Biochemist: The target is glutaredoxin from Pseudomonadota: MTRKIEVYIKPGCPFCTAAGRLLKSKGAAWTEIDIAAEPDRREEMIERSGGRRTVPQLFIGDEHVGGFDDLDALDQEGALDRMLAGD

The starting nanobody, numbered sequentially along its chain, is: QVQLVESGGGLVQAGGSLRLSCAASESISSFNTMGWFRQAPGPEREFVATIYIRSGNAYYRNSVKGRFTISRDNAKNTVYLQMNNMKPEDTAVYYCAANRGGLSLKAEYWDYWGQGTQVTVSS

Predicted structure:
């Protein structure tokens, strides 16, 4: 079962780049949502994340993962591999 | 005025089991995630287990995986932590937490907290 991964980003965002590198190292594919290019998607990000206003914000399916620090912490605990596998 | 109340803590011998309960004052369906953290004497509350309320998907700290199980009962507005094969290093105050936003393994991002319940594992 392949879970859809969405990442809200802005151009020049170092943590957005770091999130992408981490996902790539796992062999994951993801969709980037550029909130500078599509300003209406900023409000979407805020609503889906329960009020988070910063990028990146990552979603696996409908489950909000958080920002890069959250993604990195999940990886260090071994939980990220399980989230990506969908089981 | 969300209230989370933990229960089920106590003293247990190594190898034993305890089940913690966390009762919420409102429907747990109003939260995206709930979880358990623990604090031993020392610095910070550490992540133990979390569950996405809608999906039931659960994630665990590596040191408890296979021994602890988090679950929820929406009808009772309660989240549980079943702790099996307990070890002295599991000794801590266990806190229930809830979040209307996304998951975080960092305690600082959780919106609502219980008062904690002591769990002591004797060798």
């Amino acid at each position: 079962m392949t879970r859809k991964i969405e990442v809200y980003i802005k151009p020049g965002c170092p943590f957005c780049t770091a999130a992408g590198r981490l996902l790539k190292s796992k062999g994951a594919a993801w969709t980037e949502i550029d909130i500078a290019a599509e300003p209406d998607r900023r409000e979407e990000m805020i609503e889906r994340s329960g009020g988070r206003r910063t990028v990146p914000q990552l979603f696996i399916g409908d489950e909000h993962v958080g920002g890069f620090d959250d993604l990195d912490a999940l990886d260090q605990e071994g939980a990220l591999d399980r989230m990506l596998a969908g089981d | 005025q969300v209230q989370l109340v933990e229960s089920g803590g106590g003293l247990v011998q190594a190898g034993g089991s305890l089940r913690l309960s966390c009762a919420a004052s409102e429907s747990i369906s109003s939260f995206n995630t709930m979880g358990w953290f623990r604090q031993a004497p020392g610095p910070e509350r550490e992540f133990v287990a979390t569950i996405y309320i809608r999906s039931g998907n659960a994630y665990y700290r590596n040191s408890v995986k296979g021994r602890f199980t988090i679950s929820r009962d929406n009808a009772k507005n309660t989240v549980y932590l079943q702790m099996n094969n307990m070890k002295p290093e599991d000794t801590a105050v266990y806190y229930c937490a809830a979040n209307r936003g996304g998951l975080s393994l960092k305690a600082e991002y959780w919106d609502y907290w219980g008062q904690g319940t002591q769990v002591t594992v004797s060798s």

Structural biologist: Every structure and outcome here comes from computer prediction, with nothing measured at the bench.

Biochemist: The first round changes the nanobody's glycine 102 to threonine and lysine 106 to asparagine, both in CDR3. What happens?

Structural biologist: The pair is predicted to impair binding, so the starting design remains the current lead. There, the Gly102 backbone hydrogen-bonds to the target's His64, and Lys106 forms a salt bridge with the target's Asp69. The variant cannot be placed reliably. Crowding or lost charge could be responsible.

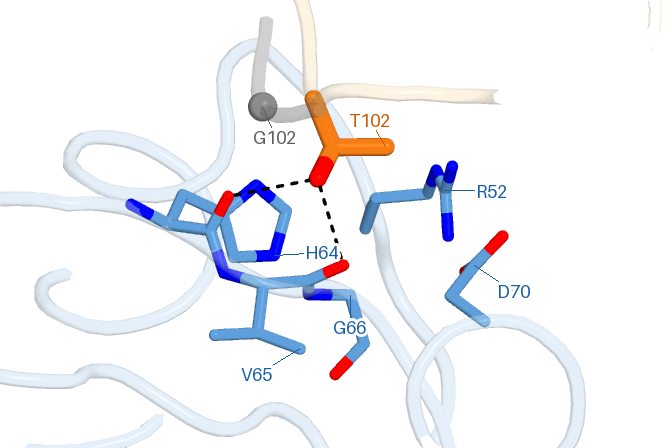
Glycine 102 to threonine near the target's His64 and Val65, with the old side chain gray, the new one orange and target residues blue. The close-ups each come from a single predicted structure, whose polar contacts are dashed; only those that persist from model to model count as bonds in the text.

Biochemist: What about serine 55 to arginine, in CDR2?

Structural biologist: That is a much poorer predicted binder, and it is dropped. Ser55 hydrogen-bonds to Glu63, on a target strand. Arginine could in principle pair with that acid, but this variant has no dependable binding position, so the contacts offer no explanation.

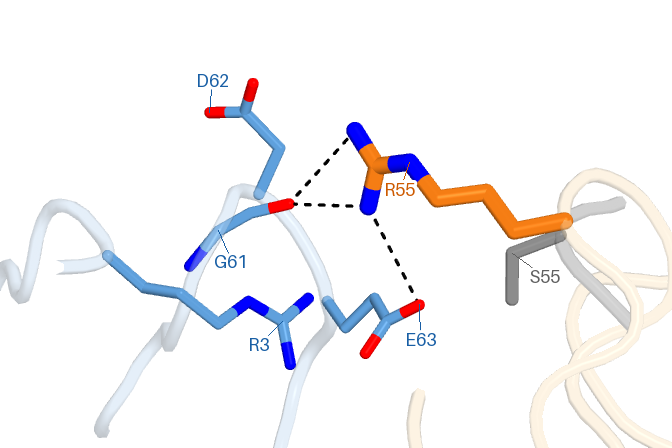
Serine 55 to arginine, with the target's Arg3, Asp62 and Glu63.

Biochemist: And asparagine 32 to glutamine, in CDR1?

Structural biologist: It is predicted to improve binding and becomes the current lead. Asn32 has no consistent partner, whereas Gln32 hydrogen-bonds to the backbone of the target's His64. The extra methylene probably brings the amide within reach.

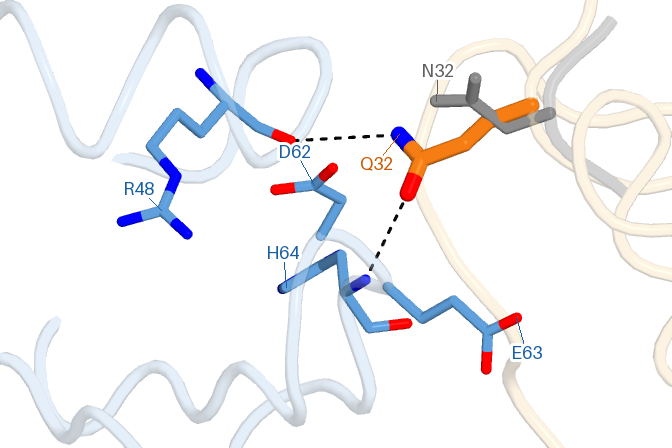
Asparagine 32 to glutamine, with the target's Asp62, Glu63 and His64.

Biochemist: Next come tyrosine 52 to phenylalanine, in CDR2, and glycine 102 to leucine.

Structural biologist: Together they are predicted to be very damaging, and neither is kept. Tyr52 rests against the target's Glu63 and, like Gly102, hydrogen-bonds to His64. Phenylalanine lacks the hydroxyl and leucine adds bulk, but the resulting complex is too uncertain to show which matters.

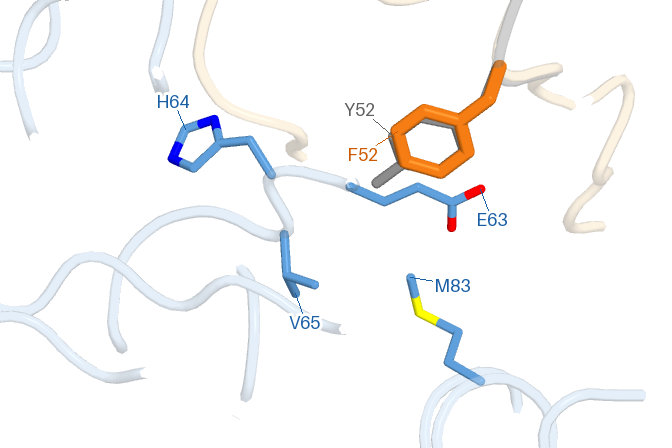
Tyrosine 52 to phenylalanine, overlaid on the earlier design's pose, near the target's Glu63 and His64.

Biochemist: How about threonine 33 to valine, in CDR1, with asparagine 57 to glycine, in CDR2?

Structural biologist: This variant is predicted to bind far worse and is set aside. Thr33 has no regular target contact, while Asn57 hydrogen-bonds to the target's Glu63. No trustworthy complex emerges. Losing that bond is a plausible cause, though valine might also disturb its own loop.

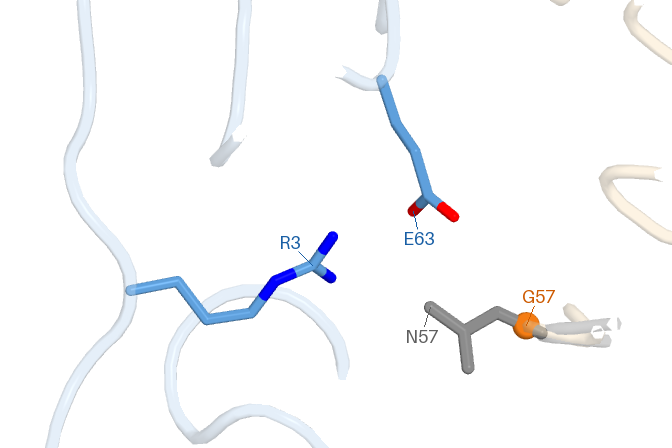
Asparagine 57 to glycine, with the target's Arg3 and Glu63.

Biochemist: What does tyrosine 52 to glycine do alone?

Structural biologist: It is predicted to be very harmful, so tyrosine stays. Glycine removes both the ring lying against the target's Glu63 and the hydrogen bond to the His64 backbone, leaving the binding position uncertain. This side chain seems to anchor CDR2 to the strand.

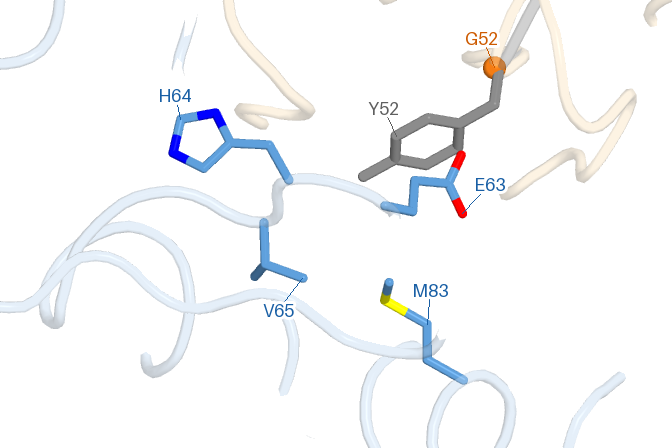
Tyrosine 52 to glycine, with the target's Glu63, His64 and Met83.

Biochemist: Now leucine 103 to isoleucine with aspartate 111 to glutamine, both in CDR3.

Structural biologist: That gives a better predicted binder, which takes over as the current lead. Ile103 retains leucine's backbone bond to the target's His64 and its contacts with Leu74 and Met83, and also reaches Val65. Gln111 grazes the target's Gly50, where aspartate had no stable contact. The nanobody's Gln32 now leans against His64, and its Tyr109 hydrogen-bonds to Asp69. A snugger hydrophobic fit or less negative charge near an acidic surface could each contribute.

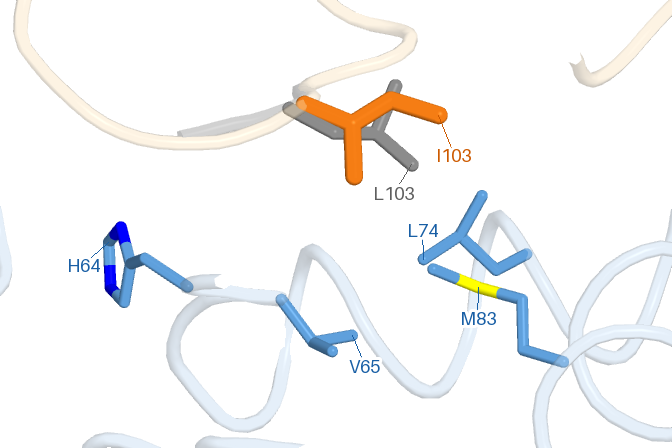
Leucine 103 to isoleucine, with the target's Val65, Leu74 and Met83.

Biochemist: And lysine 106 to arginine?

Structural biologist: The change is predicted to be tolerated, without displacing the current lead. Lysine's salt bridge to the target's Asp69 gives way to a glancing contact. Perhaps a positive charge nearby is enough.

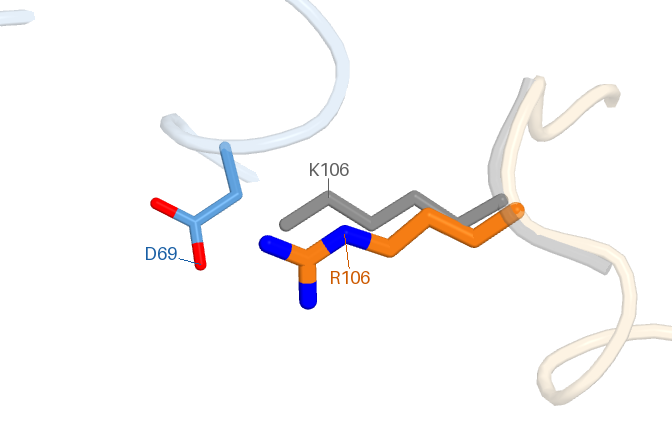
Lysine 106 to arginine, beside the target's Asp69.

Biochemist: What follows from isoleucine 103 to tyrosine?

Structural biologist: It is predicted to impair binding severely, so isoleucine stays. Tyrosine still meets the target's Leu74 and Met83, but loses Val65 and the backbone bond to His64. The large ring probably fits poorly between strand and helices.

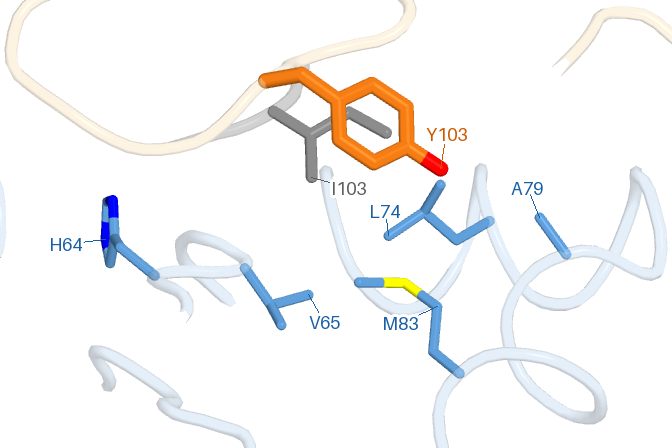
Isoleucine 103 to tyrosine, with the target's His64, Val65, Leu74 and Met83.

Biochemist: Suppose serine 55 to arginine is made in the current lead.

Structural biologist: Here it is predicted to be advantageous, and it is carried forward. Serine's hydrogen bond to the target's Glu63 becomes a salt bridge, and arginine also bonds to the backbone of the terminal Asp87, despite the like charge of the target's Arg3 nearby. The nanobody's Ala58 and Tyr59 gain hydrogen bonds to Arg82 and Asp87, respectively. Given its earlier result, arginine may depend on Gln32, Ile103 or Gln111 steadying the interface first.

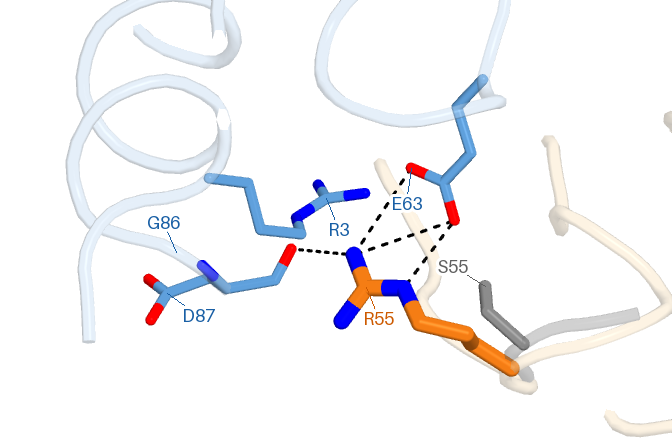
Serine 55 to arginine, with the target's Arg3, Glu63 and Asp87.

Biochemist: What about tyrosine 109 to aspartate, in CDR3?

Structural biologist: Aspartate is predicted to be harmful and is not adopted. Tyr109 lies against the target's Arg52 and Asp70 and hydrogen-bonds to Asp69. Its replacement gives these up and puts a negative charge beside Asp70, probably causing repulsion. The nanobody's framework residue Asn62 also loses its packing against Glu77.

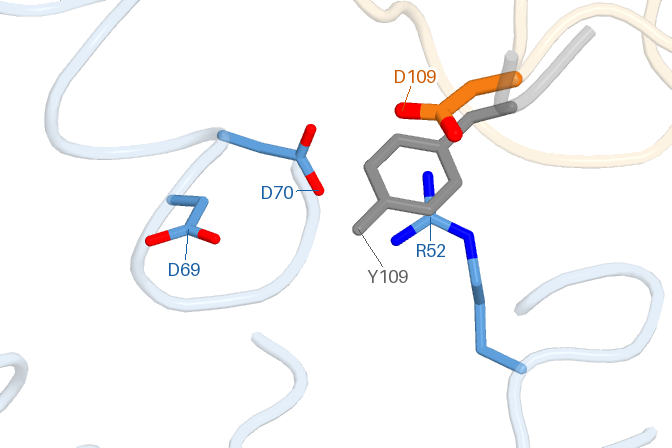
Tyrosine 109 to aspartate, with the target's Arg52, Asp69 and Asp70.

Biochemist: Then glycine 101 to threonine, in CDR3, together with lysine 106 to arginine?

Structural biologist: The combination is predicted to bind worse, leaving the current lead in place. Arg106 keeps the salt bridge to the target's Asp69. Gly101 only skims the target's Ser49, Gly50 and His64, whereas threonine hydrogen-bonds to the Gly50 backbone. Although other contacts form, His64 loses its bond to the nanobody's Gly102 and its packing with Gln32, which may outweigh them.

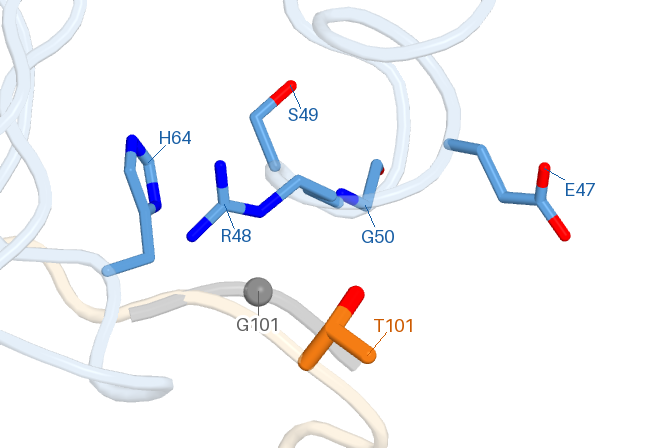
Glycine 101 to threonine, with the target's Ser49, Gly50 and His64.

Biochemist: How does lysine 106 to arginine fare by itself in this background?

Structural biologist: It is predicted to be harmless but no improvement, so lysine stays. Both residues form a salt bridge with the target's Asp69, though arginine lacks lysine's additional packing there. Either positive side chain appears to serve.

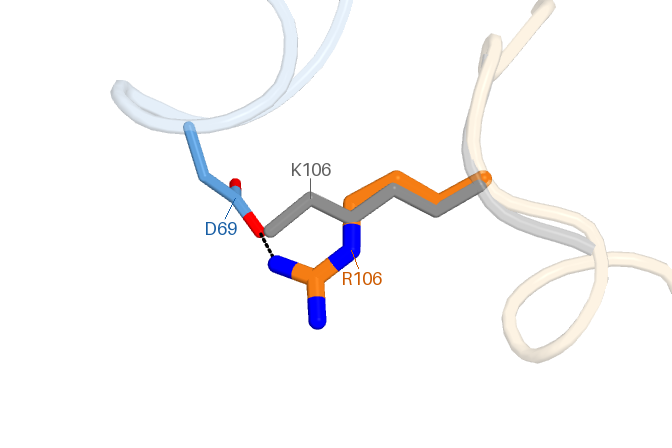
Lysine 106 to arginine, next to the target's Asp69.

Biochemist: And glycine 101 to threonine by itself?

Structural biologist: That is predicted to be highly damaging and is discarded. Threonine again bonds to the target's Gly50 backbone, and again His64 loses the Gly102 bond and the Gln32 packing. This points to threonine as the problem in the pair, probably because its bulk shifts the loop. The contacts do not explain why it fares worse alone.

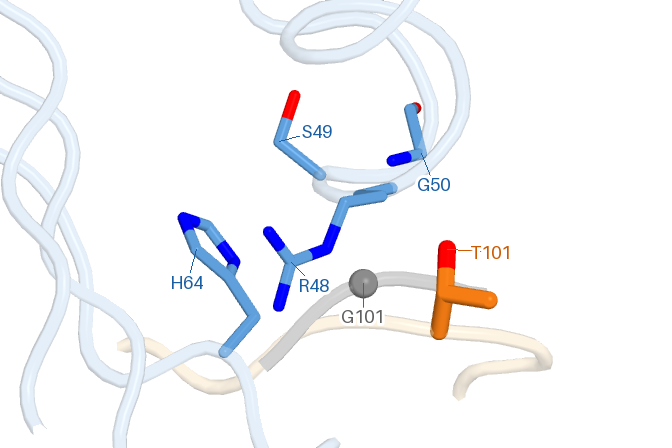
Glycine 101 to threonine, near the target's Arg48, Gly50 and His64.

Biochemist: What happens with serine 104 to phenylalanine, in CDR3?

Structural biologist: The result is a far poorer predicted binder, so serine is retained. Its hydrogen bond to the target's Asp70 is exchanged for ring contacts with Arg52, His64, Gly66 and Asp70. Ile103 regains a backbone bond to His64 that the current lead lacks, but the nanobody's Ala58 and Tyr59 lose contacts with the helix bearing Ala79 and Arg82. The ring may wedge the partners out of alignment.

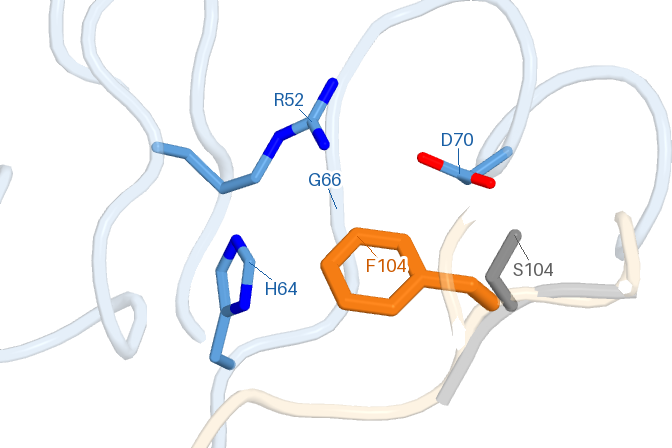
Serine 104 to phenylalanine, with the target's Arg52, His64, Gly66 and Asp70.

Biochemist: And arginine 55 to threonine?

Structural biologist: It is predicted to bind much worse, and arginine stays. Threonine hydrogen-bonds to the target's Glu63, but the salt bridge and the bond to Asp87 disappear, as do the bonds Ala58 and Tyr59 gained with arginine. Length and charge both seem useful in this background.

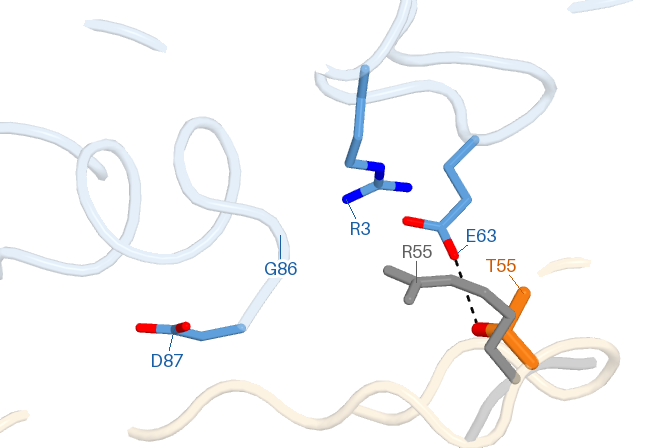
Arginine 55 to threonine, with the target's Arg3, Glu63 and Asp87.

Biochemist: What about leucine 105 to glutamine, in CDR3?

Structural biologist: Glutamine is predicted to impair binding greatly and is not kept. Leu105 nestles against Ala73, Leu74 and Glu77 on a target helix, while glutamine keeps only Ala73. The nanobody's Tyr109 also loses its hold on Asp69 and Asp70. A polar amide probably suits this largely nonpolar patch poorly.

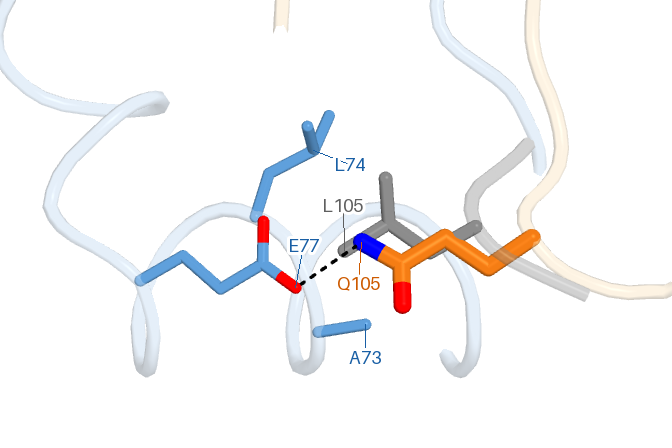
Leucine 105 to glutamine, with the target's Ala73, Leu74 and Glu77.

Biochemist: Take glycine 102 to leucine with isoleucine 103 to leucine.

Structural biologist: The pair is predicted to be very harmful, so the current lead stands. Gly102 bonds to the target's His64 and Ile103 contacts Leu74 and Met83, but the variant has no credible placement. Since earlier leads accommodate Leu103, I suspect position 102, though it is never changed alone.

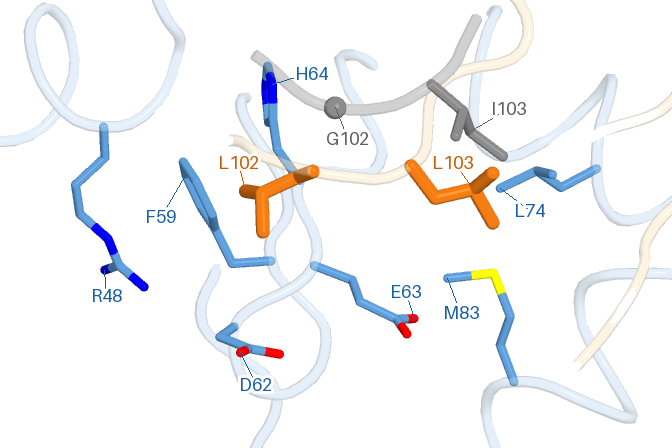
Isoleucine 103 to leucine and glycine 102 to leucine, with the target's His64, Leu74 and Met83.

Biochemist: And glutamine 32 to isoleucine with arginine 55 to threonine?

Structural biologist: This variant is predicted to bind far worse and is dropped. Ile32 loses glutamine's hold on the target's His64. Thr55 hydrogen-bonds to Glu63 without arginine's salt bridge or reach to Asp87, and the nanobody's Tyr59 shifts toward Arg3 and Glu63. Threonine alone already carries a large predicted cost, so isoleucine's share is unclear.

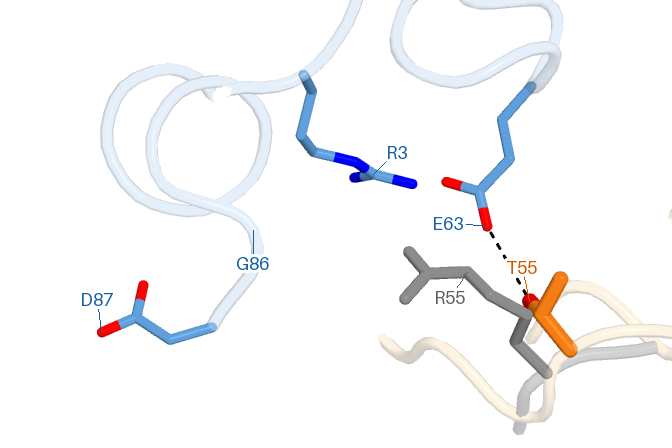
Arginine 55 to threonine, near the target's Glu63, Gly86 and Asp87.

Biochemist: Which design is best overall?

Structural biologist: The one carrying Gln32, Arg55, Ile103 and Gln111. It is predicted to bind far better than the start, with a confidently modelled interface: QVQLVESGGGLVQAGGSLRLSCAASESISSFQTMGWFRQAPGPEREFVATIYIRRGNAYYRNSVKGRFTISRDNAKNTVYLQMNNMKPEDTAVYYCAANRGGISLKAEYWQYWGQGTQVTVSS

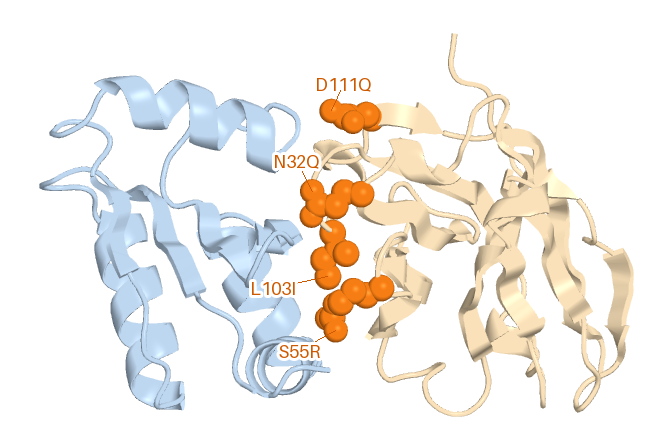
The whole final complex, with the target pale blue, the nanobody pale orange and side chains that differ from the start as orange spheres.

Biochemist: What does this target want from a binder?

Structural biologist: The predictions favor hydrogen bonds along the target's Glu63 and His64 strand, supplied by the nanobody's Gln32, Tyr52, Asn57 and Gly102 backbone. They favor medium-sized aliphatic side chains at 103 and 105 against the target's Leu74, Met83 and Ala73, with the nanobody's Tyr59 covering Ala79 and Met83.

Around that core, the target's acids suit positive or hydrogen-bonding partners: lysine or arginine at 106 and tyrosine at 109 for Asp69, and a small serine at 104 for Asp70. Arginine at 55 suits Glu63, but only with the earlier improvements present.

The predictions argue against bulk at 101 and probably 102, aromatic rings at 103 or 104, a polar residue at 105, negative charge at 109 and stripping the side chain from 52. Extra local contacts tend not to help when they displace those already holding the strand and helices.